The surface our binder covers has two parts: strands rich in aromatic side chains, and a neighbouring patch of helices and loops with many charges. It belongs to an OmpR/PhoB-type domain-containing protein from Geobacillus.

Here is the target, which may be one domain of that protein: MVFRDKLAEEDETYVILDMRRGQAVFHGPHDSVGLPRRLVKLLRYLLENAPKVKRYDAIIANVWGDEEAVRNENVKKMINKLRKKLEQCFSEPTDQIIVNVRGEGYLWNCKIPYRIIVCLDEYEYFI

And here is our starting minibinder, 64 residues long: KTIEVRLKNGQLVDFVLKRKISKNTWEYEGEHDGKKYRLTVNVTIDKDGDATIDVESIKLEEIQ

Computed backbone of the complex, before any changes:
Amino acid sequence: MVFRDKLAEEDETYVILDMRRGQAVFHGPHDSVGLPRRLVKLLRYLLENAPKVKRYDAIIANVWGDEEAVRNENVKKMINKLRKKLEQCFSEPTDQIIVNVRGEGYLWNCKIPYRIIVCLDEYEYFI
Amino acid sequence: KTIEVRLKNGQLVDFVLKRKISKNTWEYEGEHDGKKYRLTVNVTIDKDGDATIDVESIKLEEIQ
């Protein structure tokens, strides 16, 4: 209870990817949104490597693994889906949050720090 | 980078990377109230050498 109050205060200073429930929920400065698993994989990869640009081939390997016939266009479409999902969470356009570096790939461009929360075996983990 | 864990008593404890058992298996340790804890996790390493934690692989155990 007291810890939840402190975490809520930290939410005012953090964006949060909450994975404690079946569907992950992203909490941004202005709103929250549920994300499907593939978008969560993409978001986590960008967050955990921010502000590094992750190249198309690295995104494909990390998000799709060994799936065949995954191309740069699949990455572009998935990024656009993620950008649209996050629109209500930010006041600025989300193409300024998830930034394309032409000919290379994408990066997470947000000065607000992030936390990822999971619950396993009755413990909560903050990553 | 640390991993924070909320223990059953509600206390938040920082776990610090202590060793890489292998390229893809890392071990963190934390301490609270005189008790030591071990956190083992799998990671995926990308082509640039950057690690992503497989959050579903986390295992926590009390040691001593």
């Amino acid at each position: 209870m007291v810890f939840r109050d402190k975490l809520a205060e930290e939410d005012e200073t953090y964006v949060i990817l909450d994975m404690r429930r079946g569907q992950a929920v992203f909490h941004g400065p202005h709103d929250s949104v549920g994300l499907p698993r593939r978008l969560v994989k993409l978001l986590r990869y960008l967050l955990e490597n921010a502000p590094k640009v992750k190249r198309y081939d690295a995104i494909i390997a990390n998000v799709w693994g060994d799936e065949e016939a995954v191309r740069n266009e699949n990455v572009k479409k998935m990024i656009n889906k993620l950008r649209k999902k996050l629109e209500q969470c930010f006041s600025e356009p989300t193409d300024q949050i998830i930034v394309n570096v032409r000919g290379e790939g994408y990066l997470w461009n947000c000065k607000i720090p992030y936390r990822i929360i999971v619950c396993l075996d009755e413990y909560e983990y903050f990553i | 980078k640390t991993i924070e864990v909320r223990l059953k008593n509600g206390q938040l404890v920082d776990f610090v990377l202590k060793r890489k058992i292998s390229k893809n298996t890392w071990e963190y340790e934390g301490e609270h109230d005189g008790k030591k804890y071990r956190l083992t996790v799998n990671v995926t390493i990308d082509k640039d050498g950057d690690a992503t934690i497989d959050v579903e692989s986390i295992k926590l155990e009390e040691i001593q």

Every structure and binding effect we discuss is computed, not measured. Substitutions are always in the binder, and each round builds on the best design so far.

## Round 1

If Glu4→Lys, Arg6→Gly and Asp46→Arg are engineered into this binder, the target is predicted to find it a far looser partner. No reliable complex emerges. The original residues form salt bridges with target Arg115, Glu124 and Lys54, respectively, and erasing them together may be too much. We keep the starting design.

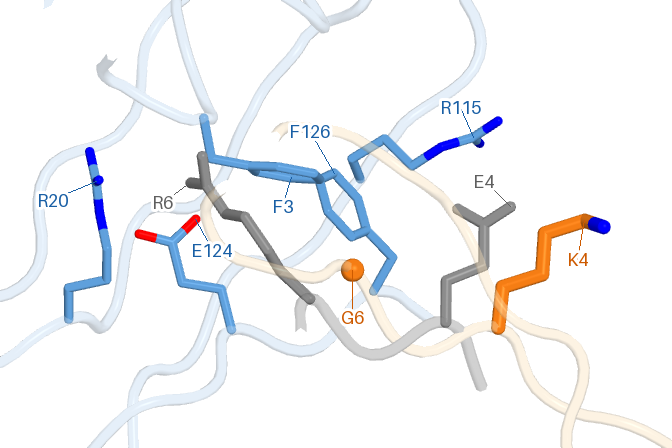
Arg6→Gly and Glu4→Lys near target Arg115, Glu124 and Phe126, with old side chains gray, new ones orange and target residues blue. Here and below, any dashes link polar atoms that lie close in one sampled model; a bond that most other predictions lack is treated as absent in the text.

## Round 2

The predicted effect of Thr2→Asn, Glu4→Leu, Ile45→Leu and Val55→Ile on binding is positive. In the binder's first strand, Leu4 trades a salt bridge for packing against target Arg115, keeping its contacts with Phe126. Asn2 adds a backbone hydrogen bond to that arginine. Ile55, in a loop, rests on target Arg44 and Val118, while Leu45 makes no lasting contact. We can't apportion the credit, and all four go forward.

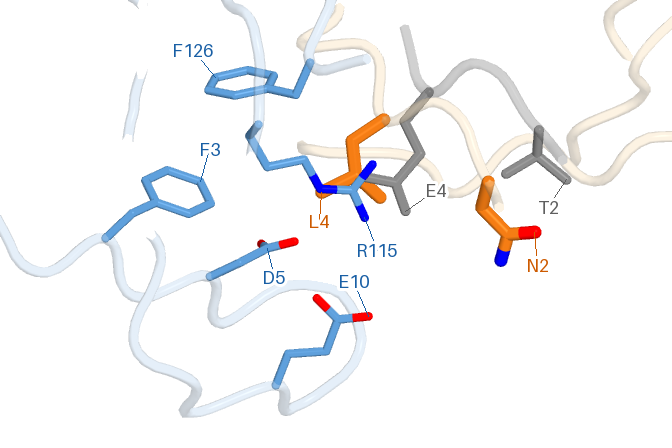
Glu4→Leu and Thr2→Asn beside target Arg115 and Phe126.

## Round 3

Computationally, the binder carrying Leu4→Thr, Leu12→Phe and Asp46→Gly binds unfavorably compared with the best design so far. Thr4 keeps its backbone bond but stops packing on target Arg115 and Phe126. Gly46 abandons target Tyr45 and Lys54. Phe12, in the second strand, still reaches target Phe126, so the other losses look likelier causes.

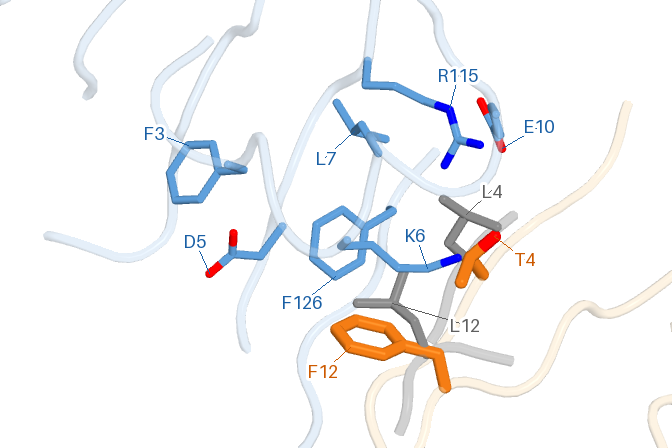
Leu4→Thr and Leu12→Phe near target Leu7, Arg115 and Phe126.

## Round 4

The binder with Lys1→Arg, Asp46→Ile and Lys47→Met should, by prediction, bind about as avidly as the best design so far. Arg1 still hydrogen-bonds to target Tyr114. Ile46 gives up its polar contacts but leans on target Tyr45, and Met47 settles against target Asp57. New packing may offset lost salt bridges; we carry nothing forward.

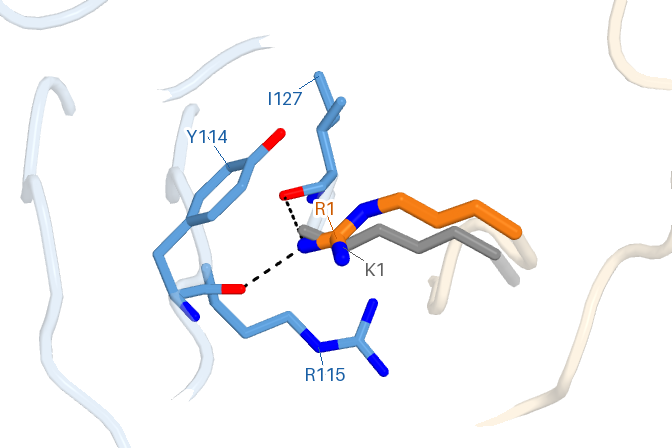
Lys1→Arg beside target Tyr114, Arg115 and Ile127.

## Round 5

The variant with Lys1→Val, Leu12→Trp, Asp50→Lys and Ile55→Asp is one to drop: it is predicted to bind worse. Val1 lets go of target Tyr114, and Lys50, in the fifth strand, puts positive charge where aspartate paired with target Lys52 and Lys54. Trp12 spreads over target Glu124, Tyr125 and Phe126, and Asp55 pairs with target Arg44, apparently without compensating.

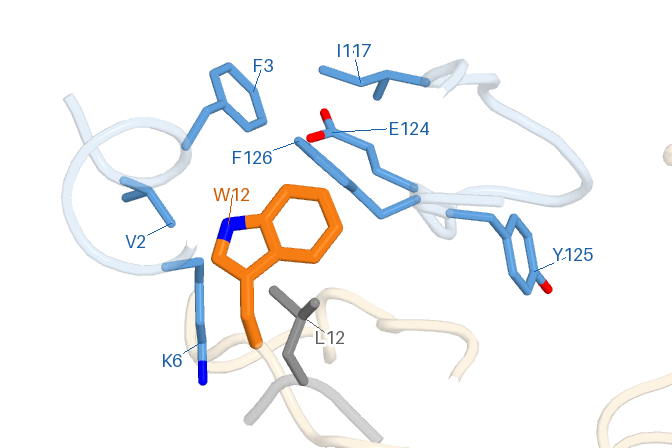
Leu12→Trp near target Glu124, Tyr125 and Phe126.

## Round 6

Put in Leu4→Pro, Lys47→Ser and Ile55→Ser, and we expect the target to find a looser partner. Pro4 retains leucine's contacts, but binder residues 1 and 2 lose backbone bonds to target Tyr114 and Arg115, perhaps because proline constrains the strand. Ser55 swaps packing on target Arg44 for a hydrogen bond. Position 47 stays peripheral.

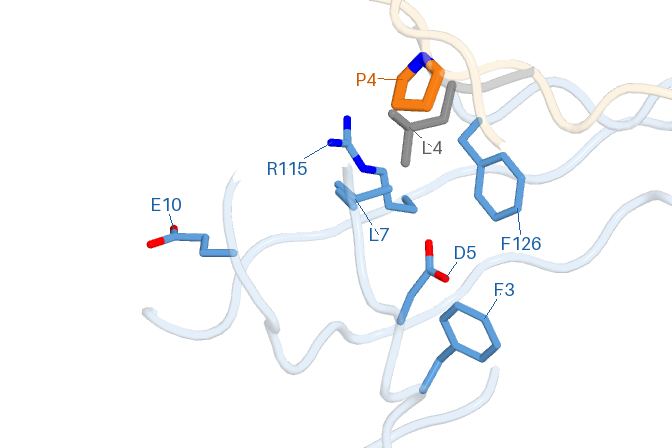
Leu4→Pro near target Leu7, Arg115 and Phe126.

## Round 7

For Ser22→Thr, Thr44→Asn and Ala51→Pro, the computed effect on binding is positive. Thr22 and Asn44 have no persistent target contacts, and Pro51 only grazes target Glu48 and Asn49. Binder Ile53, however, gains a backbone hydrogen bond to target Glu48. Proline may steady this fifth strand, though nothing isolates its role. This becomes the best design so far.

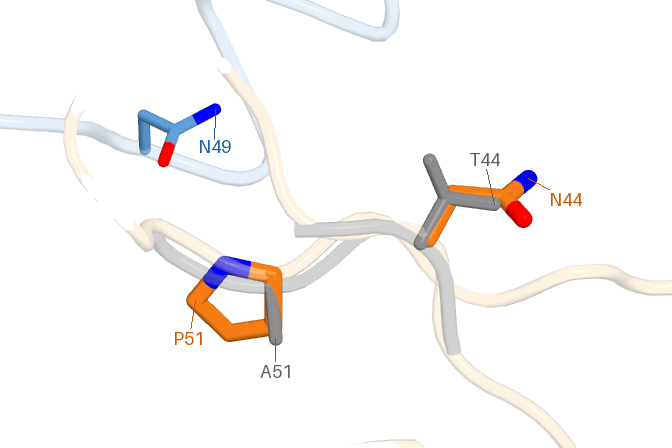
Ala51→Pro and Thr44→Asn, with target Asn49.

## Round 8

Computationally, the binder carrying Leu12→Gln, Asp50→Glu and Leu60→Ala compares very unfavorably with the best design so far. Its placement is uncertain, so we reason from the old contacts. Leu12 covers target Leu7 and Phe126, and Leu60, in the sixth strand, covers target Tyr123; polar or tiny replacements would offer less hydrophobic surface. Glu50 preserves charge but changes its reach.

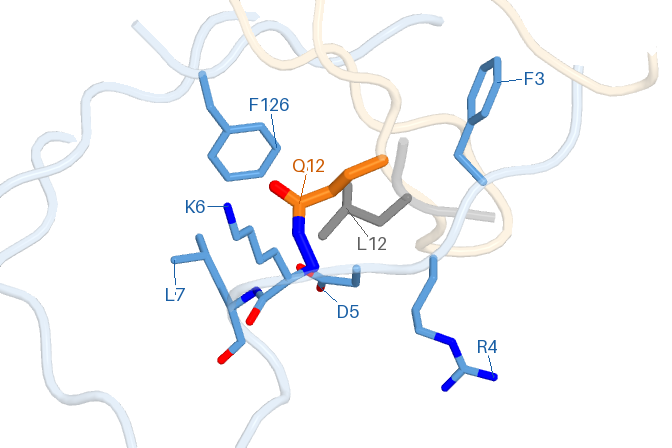
Leu12→Gln near target Leu7 and Phe126.

## Round 9

With Leu4→Glu, Lys47→Asn, Glu56→Asp and Leu60→His, we predict less avid binding than for the best design so far. Glu4 recovers its salt bridge with target Arg115, but leaves target Leu7 and approaches the like charge of target Asp5. His60 adds a hydrogen bond to target Tyr125. Loop positions 47 and 56 remain marginal.

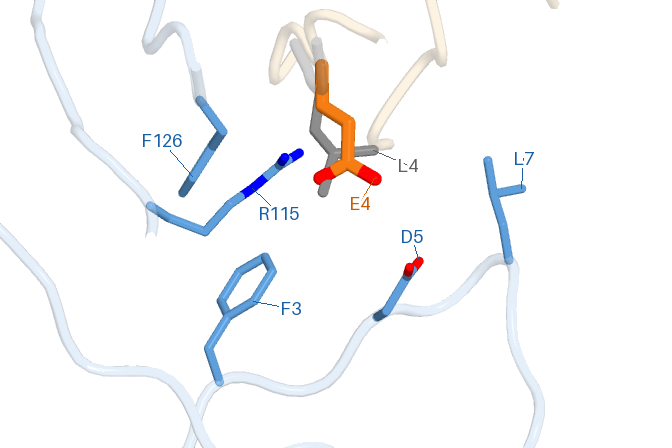
Leu4→Glu among target Asp5, Leu7, Arg115 and Phe126.

## Round 10

The variant with Arg6→His, Lys8→Glu, Ile55→Glu and Leu60→Gln is a drop, with much worse modelled binding. His6 and Glu8 forfeit salt bridges to target Glu124 and Glu122, and binder Val5 and Leu7 come off target Tyr123. Glu55 pairs with target Arg44 but leaves Ile127. Gln60's new hydrogen bond to target Tyr125 seems poor compensation.

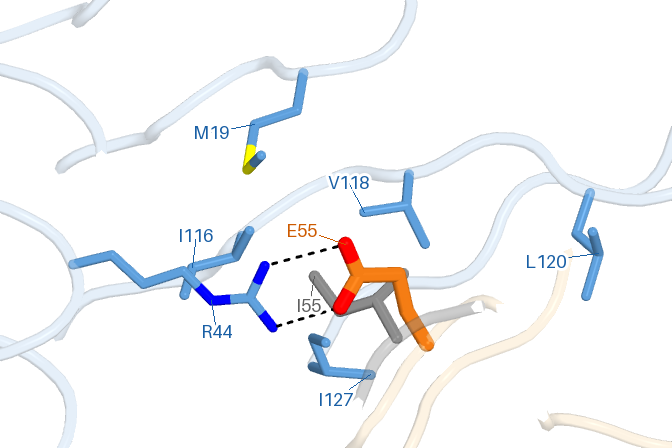
Ile55→Glu near target Arg44, Val118 and Ile127.

## Round 11

Engineer in Asp48→Glu, Asp50→Asn and Ile53→Lys, and the target is predicted to meet a much looser partner. Glu48, in a binder loop, holds target Lys54 but loses Arg55. Neutral Asn50 releases target Lys52 and Lys54, and Lys53 loses the backbone bond to target Glu48. Weakened charge pairing is a plausible explanation.

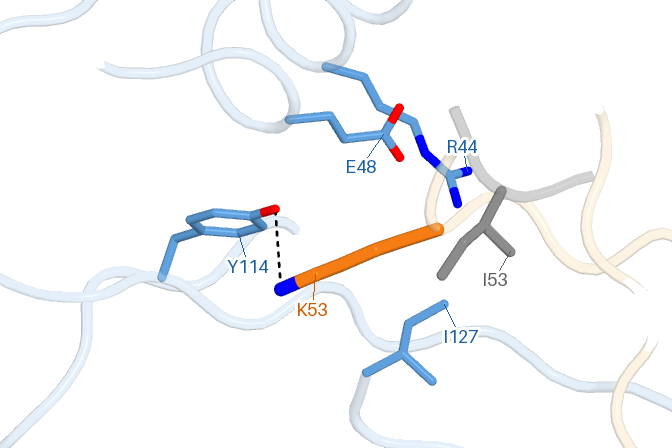
Ile53→Lys beside target Arg44 and Glu48.

## Round 12

The modelled effect of Leu12→Ile, Glu31→Tyr, Asp50→Ser and Ile55→Val on binding is negative. Ser50 hydrogen-bonds to target Asn49, Lys52 and Lys54, but lacks the charge for salt bridges. The shorter Val55 stops packing on target Arg44, and Ile12 loses target Phe126. Tyr31, in the third strand, stays clear of the target.

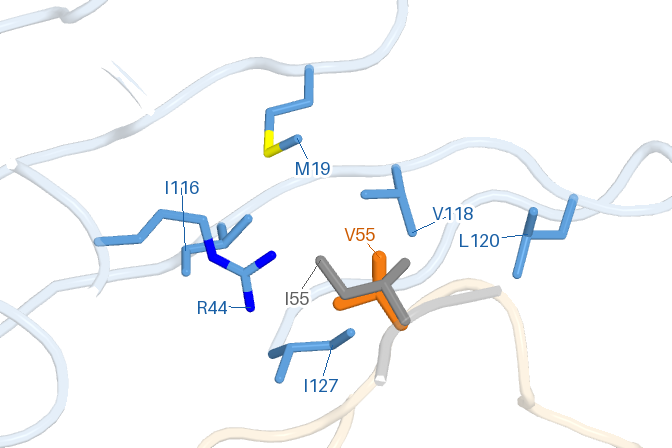
Ile55→Val near target Arg44, Val118 and Ile127.

## Round 13

Computationally, the binder carrying Leu4→Asn, Leu12→Ile, Glu31→Leu and Glu56→Met binds comparably to the best design so far. Asn4 hydrogen-bonds to target Arg115 and stays on Phe126, so leucine appears replaceable here. Ile12 moves to target Lys6, and Leu31 makes no contact. Met56 packs against target Leu120, possibly balancing the losses. We keep what we had.

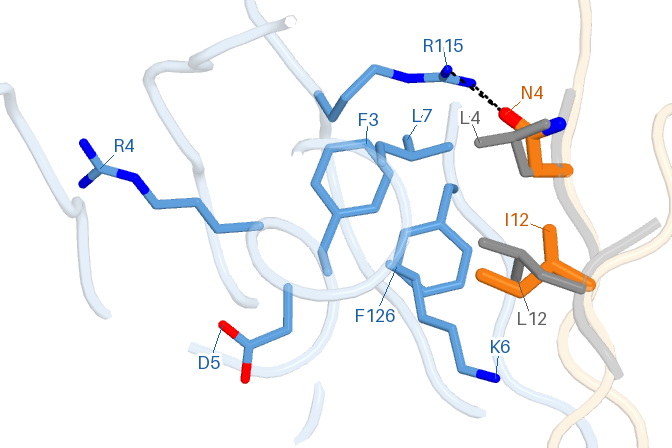
Leu4→Asn and Leu12→Ile near target Lys6, Arg115 and Phe126.

## Round 14

The binder with Asn24→Thr, Lys59→Ser and Leu60→His is expected to bind far less avidly than the best design so far. Neither position 24 nor 59 engages the target, and His60, like leucine, lies against target Tyr123. Binder Asp50 and Ile55 lose some packing, but the contacts don't explain so large a fall.

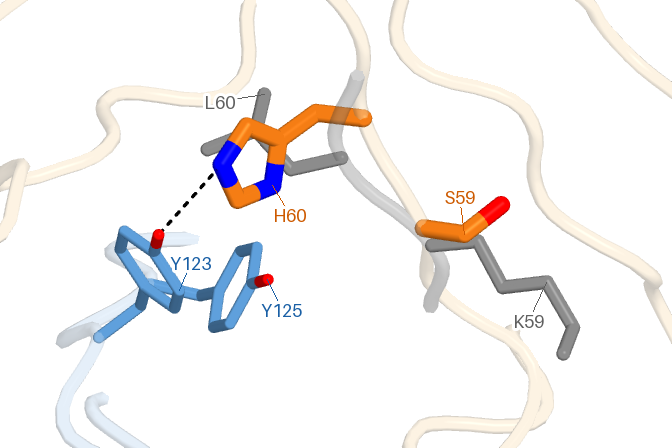
Leu60→His and Lys59→Ser near target Tyr123 and Tyr125.

## Round 15

The variant with Asn2→Gln, Leu7→Asp, Leu12→Ile and Asp14→Met is a drop, predicted to bind far worse. The binder shifts, and its Leu4 pairs with the backbone of target Val118 instead of Phe126. Asp7 leaves target Tyr123, Ile12 hardly engages, Met14 finds target Phe3, and Gln2 still bonds to target Arg115. A charge replacing binder Leu7 may unsettle the strand pairing.

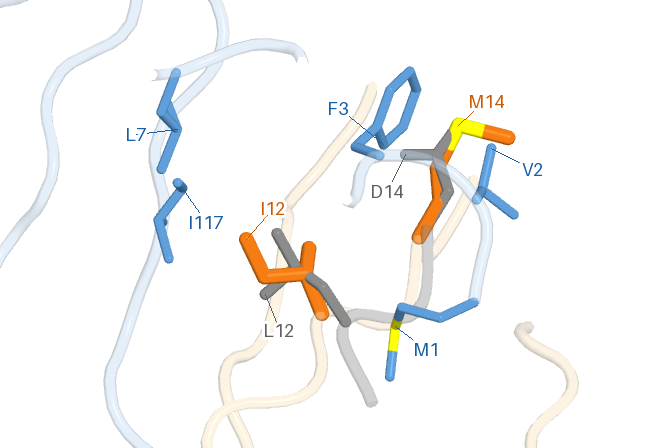
Leu12→Ile and Asp14→Met near target Phe3, Leu7 and Ile117, with the old binder laid onto the new pose.

## Round 16

If we introduce Ile3→Asp, Leu12→Ala, Asp50→Arg and Leu60→Met, the target should find a far looser partner, by our calculations. The model cannot place this binder convincingly. Arg50 would face target Lys52 and Lys54 with a like charge, and Ala12 would cover less of target Phe126. The roles of Asp3, at the interface's edge, and Met60 are unclear.

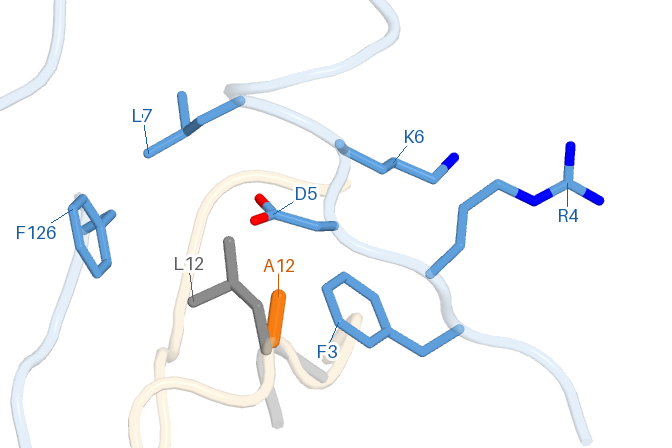
Leu12→Ala near target Leu7 and Phe126, with the variant laid onto the earlier design's pose.

## Round 17

The predicted effect of Lys47→Ser, Asp54→Asn and Leu60→His on binding is strongly negative. The two loop positions contribute little direct contact, and His60 still meets target Tyr123, while binder Ile53 loses its bond to target Glu48. Histidine at 60 recurs in weaker designs, making it a suspect, though never tested alone.

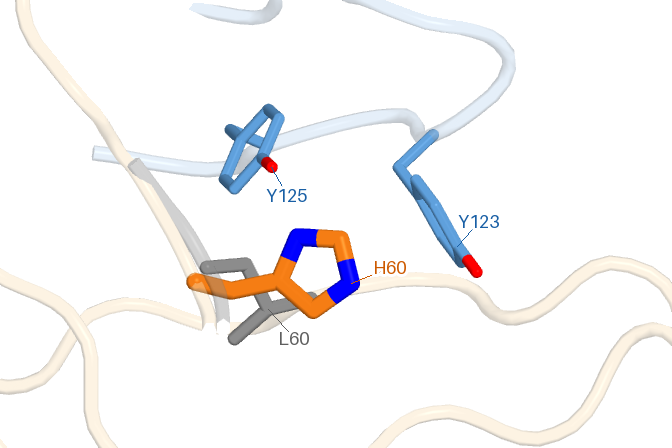
Leu60→His beside target Tyr123 and Tyr125.

## Round 18

Computationally, the binder carrying Leu12→Phe, Leu39→Phe and Leu60→Asn compares unfavorably with the best design so far. Phe39, in the fourth strand, only brushes target Tyr125, where leucine packed. Phe12 trades target Leu7 for Lys6, and Asn60 offers a polar group to target Tyr123. Larger rings seem to bring no better fit.

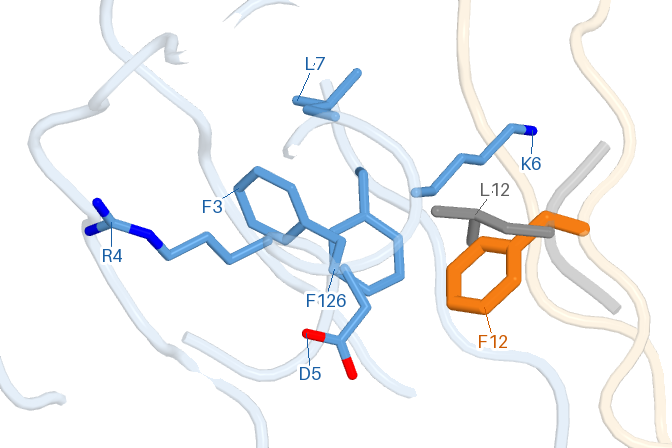
Leu12→Phe near target Lys6, Leu7 and Phe126.

## Round 19

With Val5→Glu, Gln11→Arg, Ile53→Val and Leu60→Phe, predicted binding is far less avid than for the best design so far. No trustworthy arrangement appears. Val5 packs against target Tyr123 and Tyr125, probably a poor place for charge, and Phe60 might crowd the same patch. Ile53 binds through its backbone and Gln11 makes no contact, so their part is unclear.

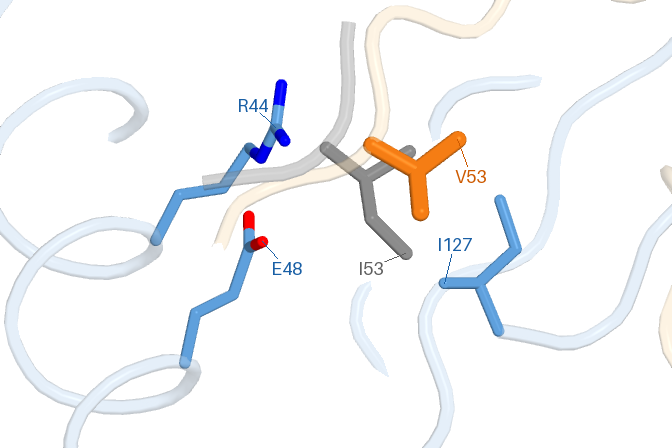
Ile53→Val near target Arg44, Glu48 and Ile127, with the variant laid onto the earlier design's pose.

## What the target wants

Our best design overall comes from round 7, combining Thr2→Asn, Glu4→Leu, Ser22→Thr, Thr44→Asn, Ile45→Leu, Ala51→Pro and Val55→Ile. Its modelled interface is confident, and it is predicted to bind better than the starting design.

Here is its sequence: KNILVRLKNGQLVDFVLKRKITKNTWEYEGEHDGKKYRLTVNVNLDKDGDPTIDIESIKLEEIQ

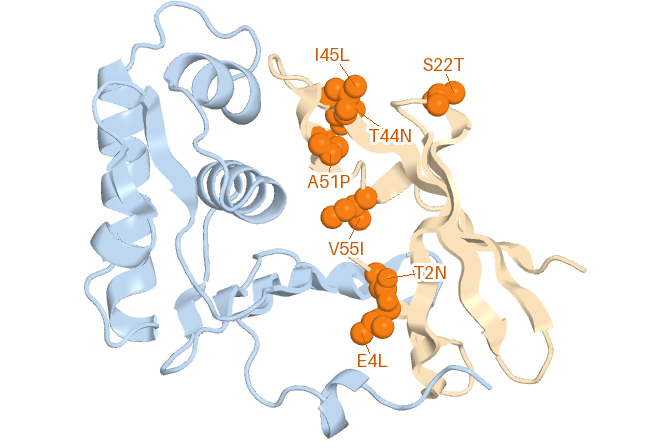
The final complex, with the target pale blue, the binder pale orange and side chains that differ from the start as orange spheres.

Because substitutions came in groups, these preferences are inferences. The predictions favor a binder strand whose positions 4 and 6 pair with the backbone of target Phe126 and Glu124. Leucine suits position 4, with asparagine tolerated, and binder Arg6 and Lys8 complement target Glu124 and Glu122.

They favor aliphatic side chains around the target's aromatic rings: binder Val5, Leu7, Leu39, Ile58 and Leu60 over target Tyr123 and Tyr125, and binder Leu12 on target Leu7 and Phe126. Binder Ile55 suits target Arg44, Val118 and Ile127.

On the charged patch, they favor binder Asp48 and Asp50 facing target Lys52, Lys54 and Arg55, with binder Ile53 bonding through its backbone to target Arg44 and Glu48. Position 46 takes aspartate, or apparently isoleucine, against target Tyr45.

Finally, they advise against charge at binder positions 5 and 7, polar residues at 55, and replacing Asp50 or Leu60: every variant that changes either is predicted to bind worse.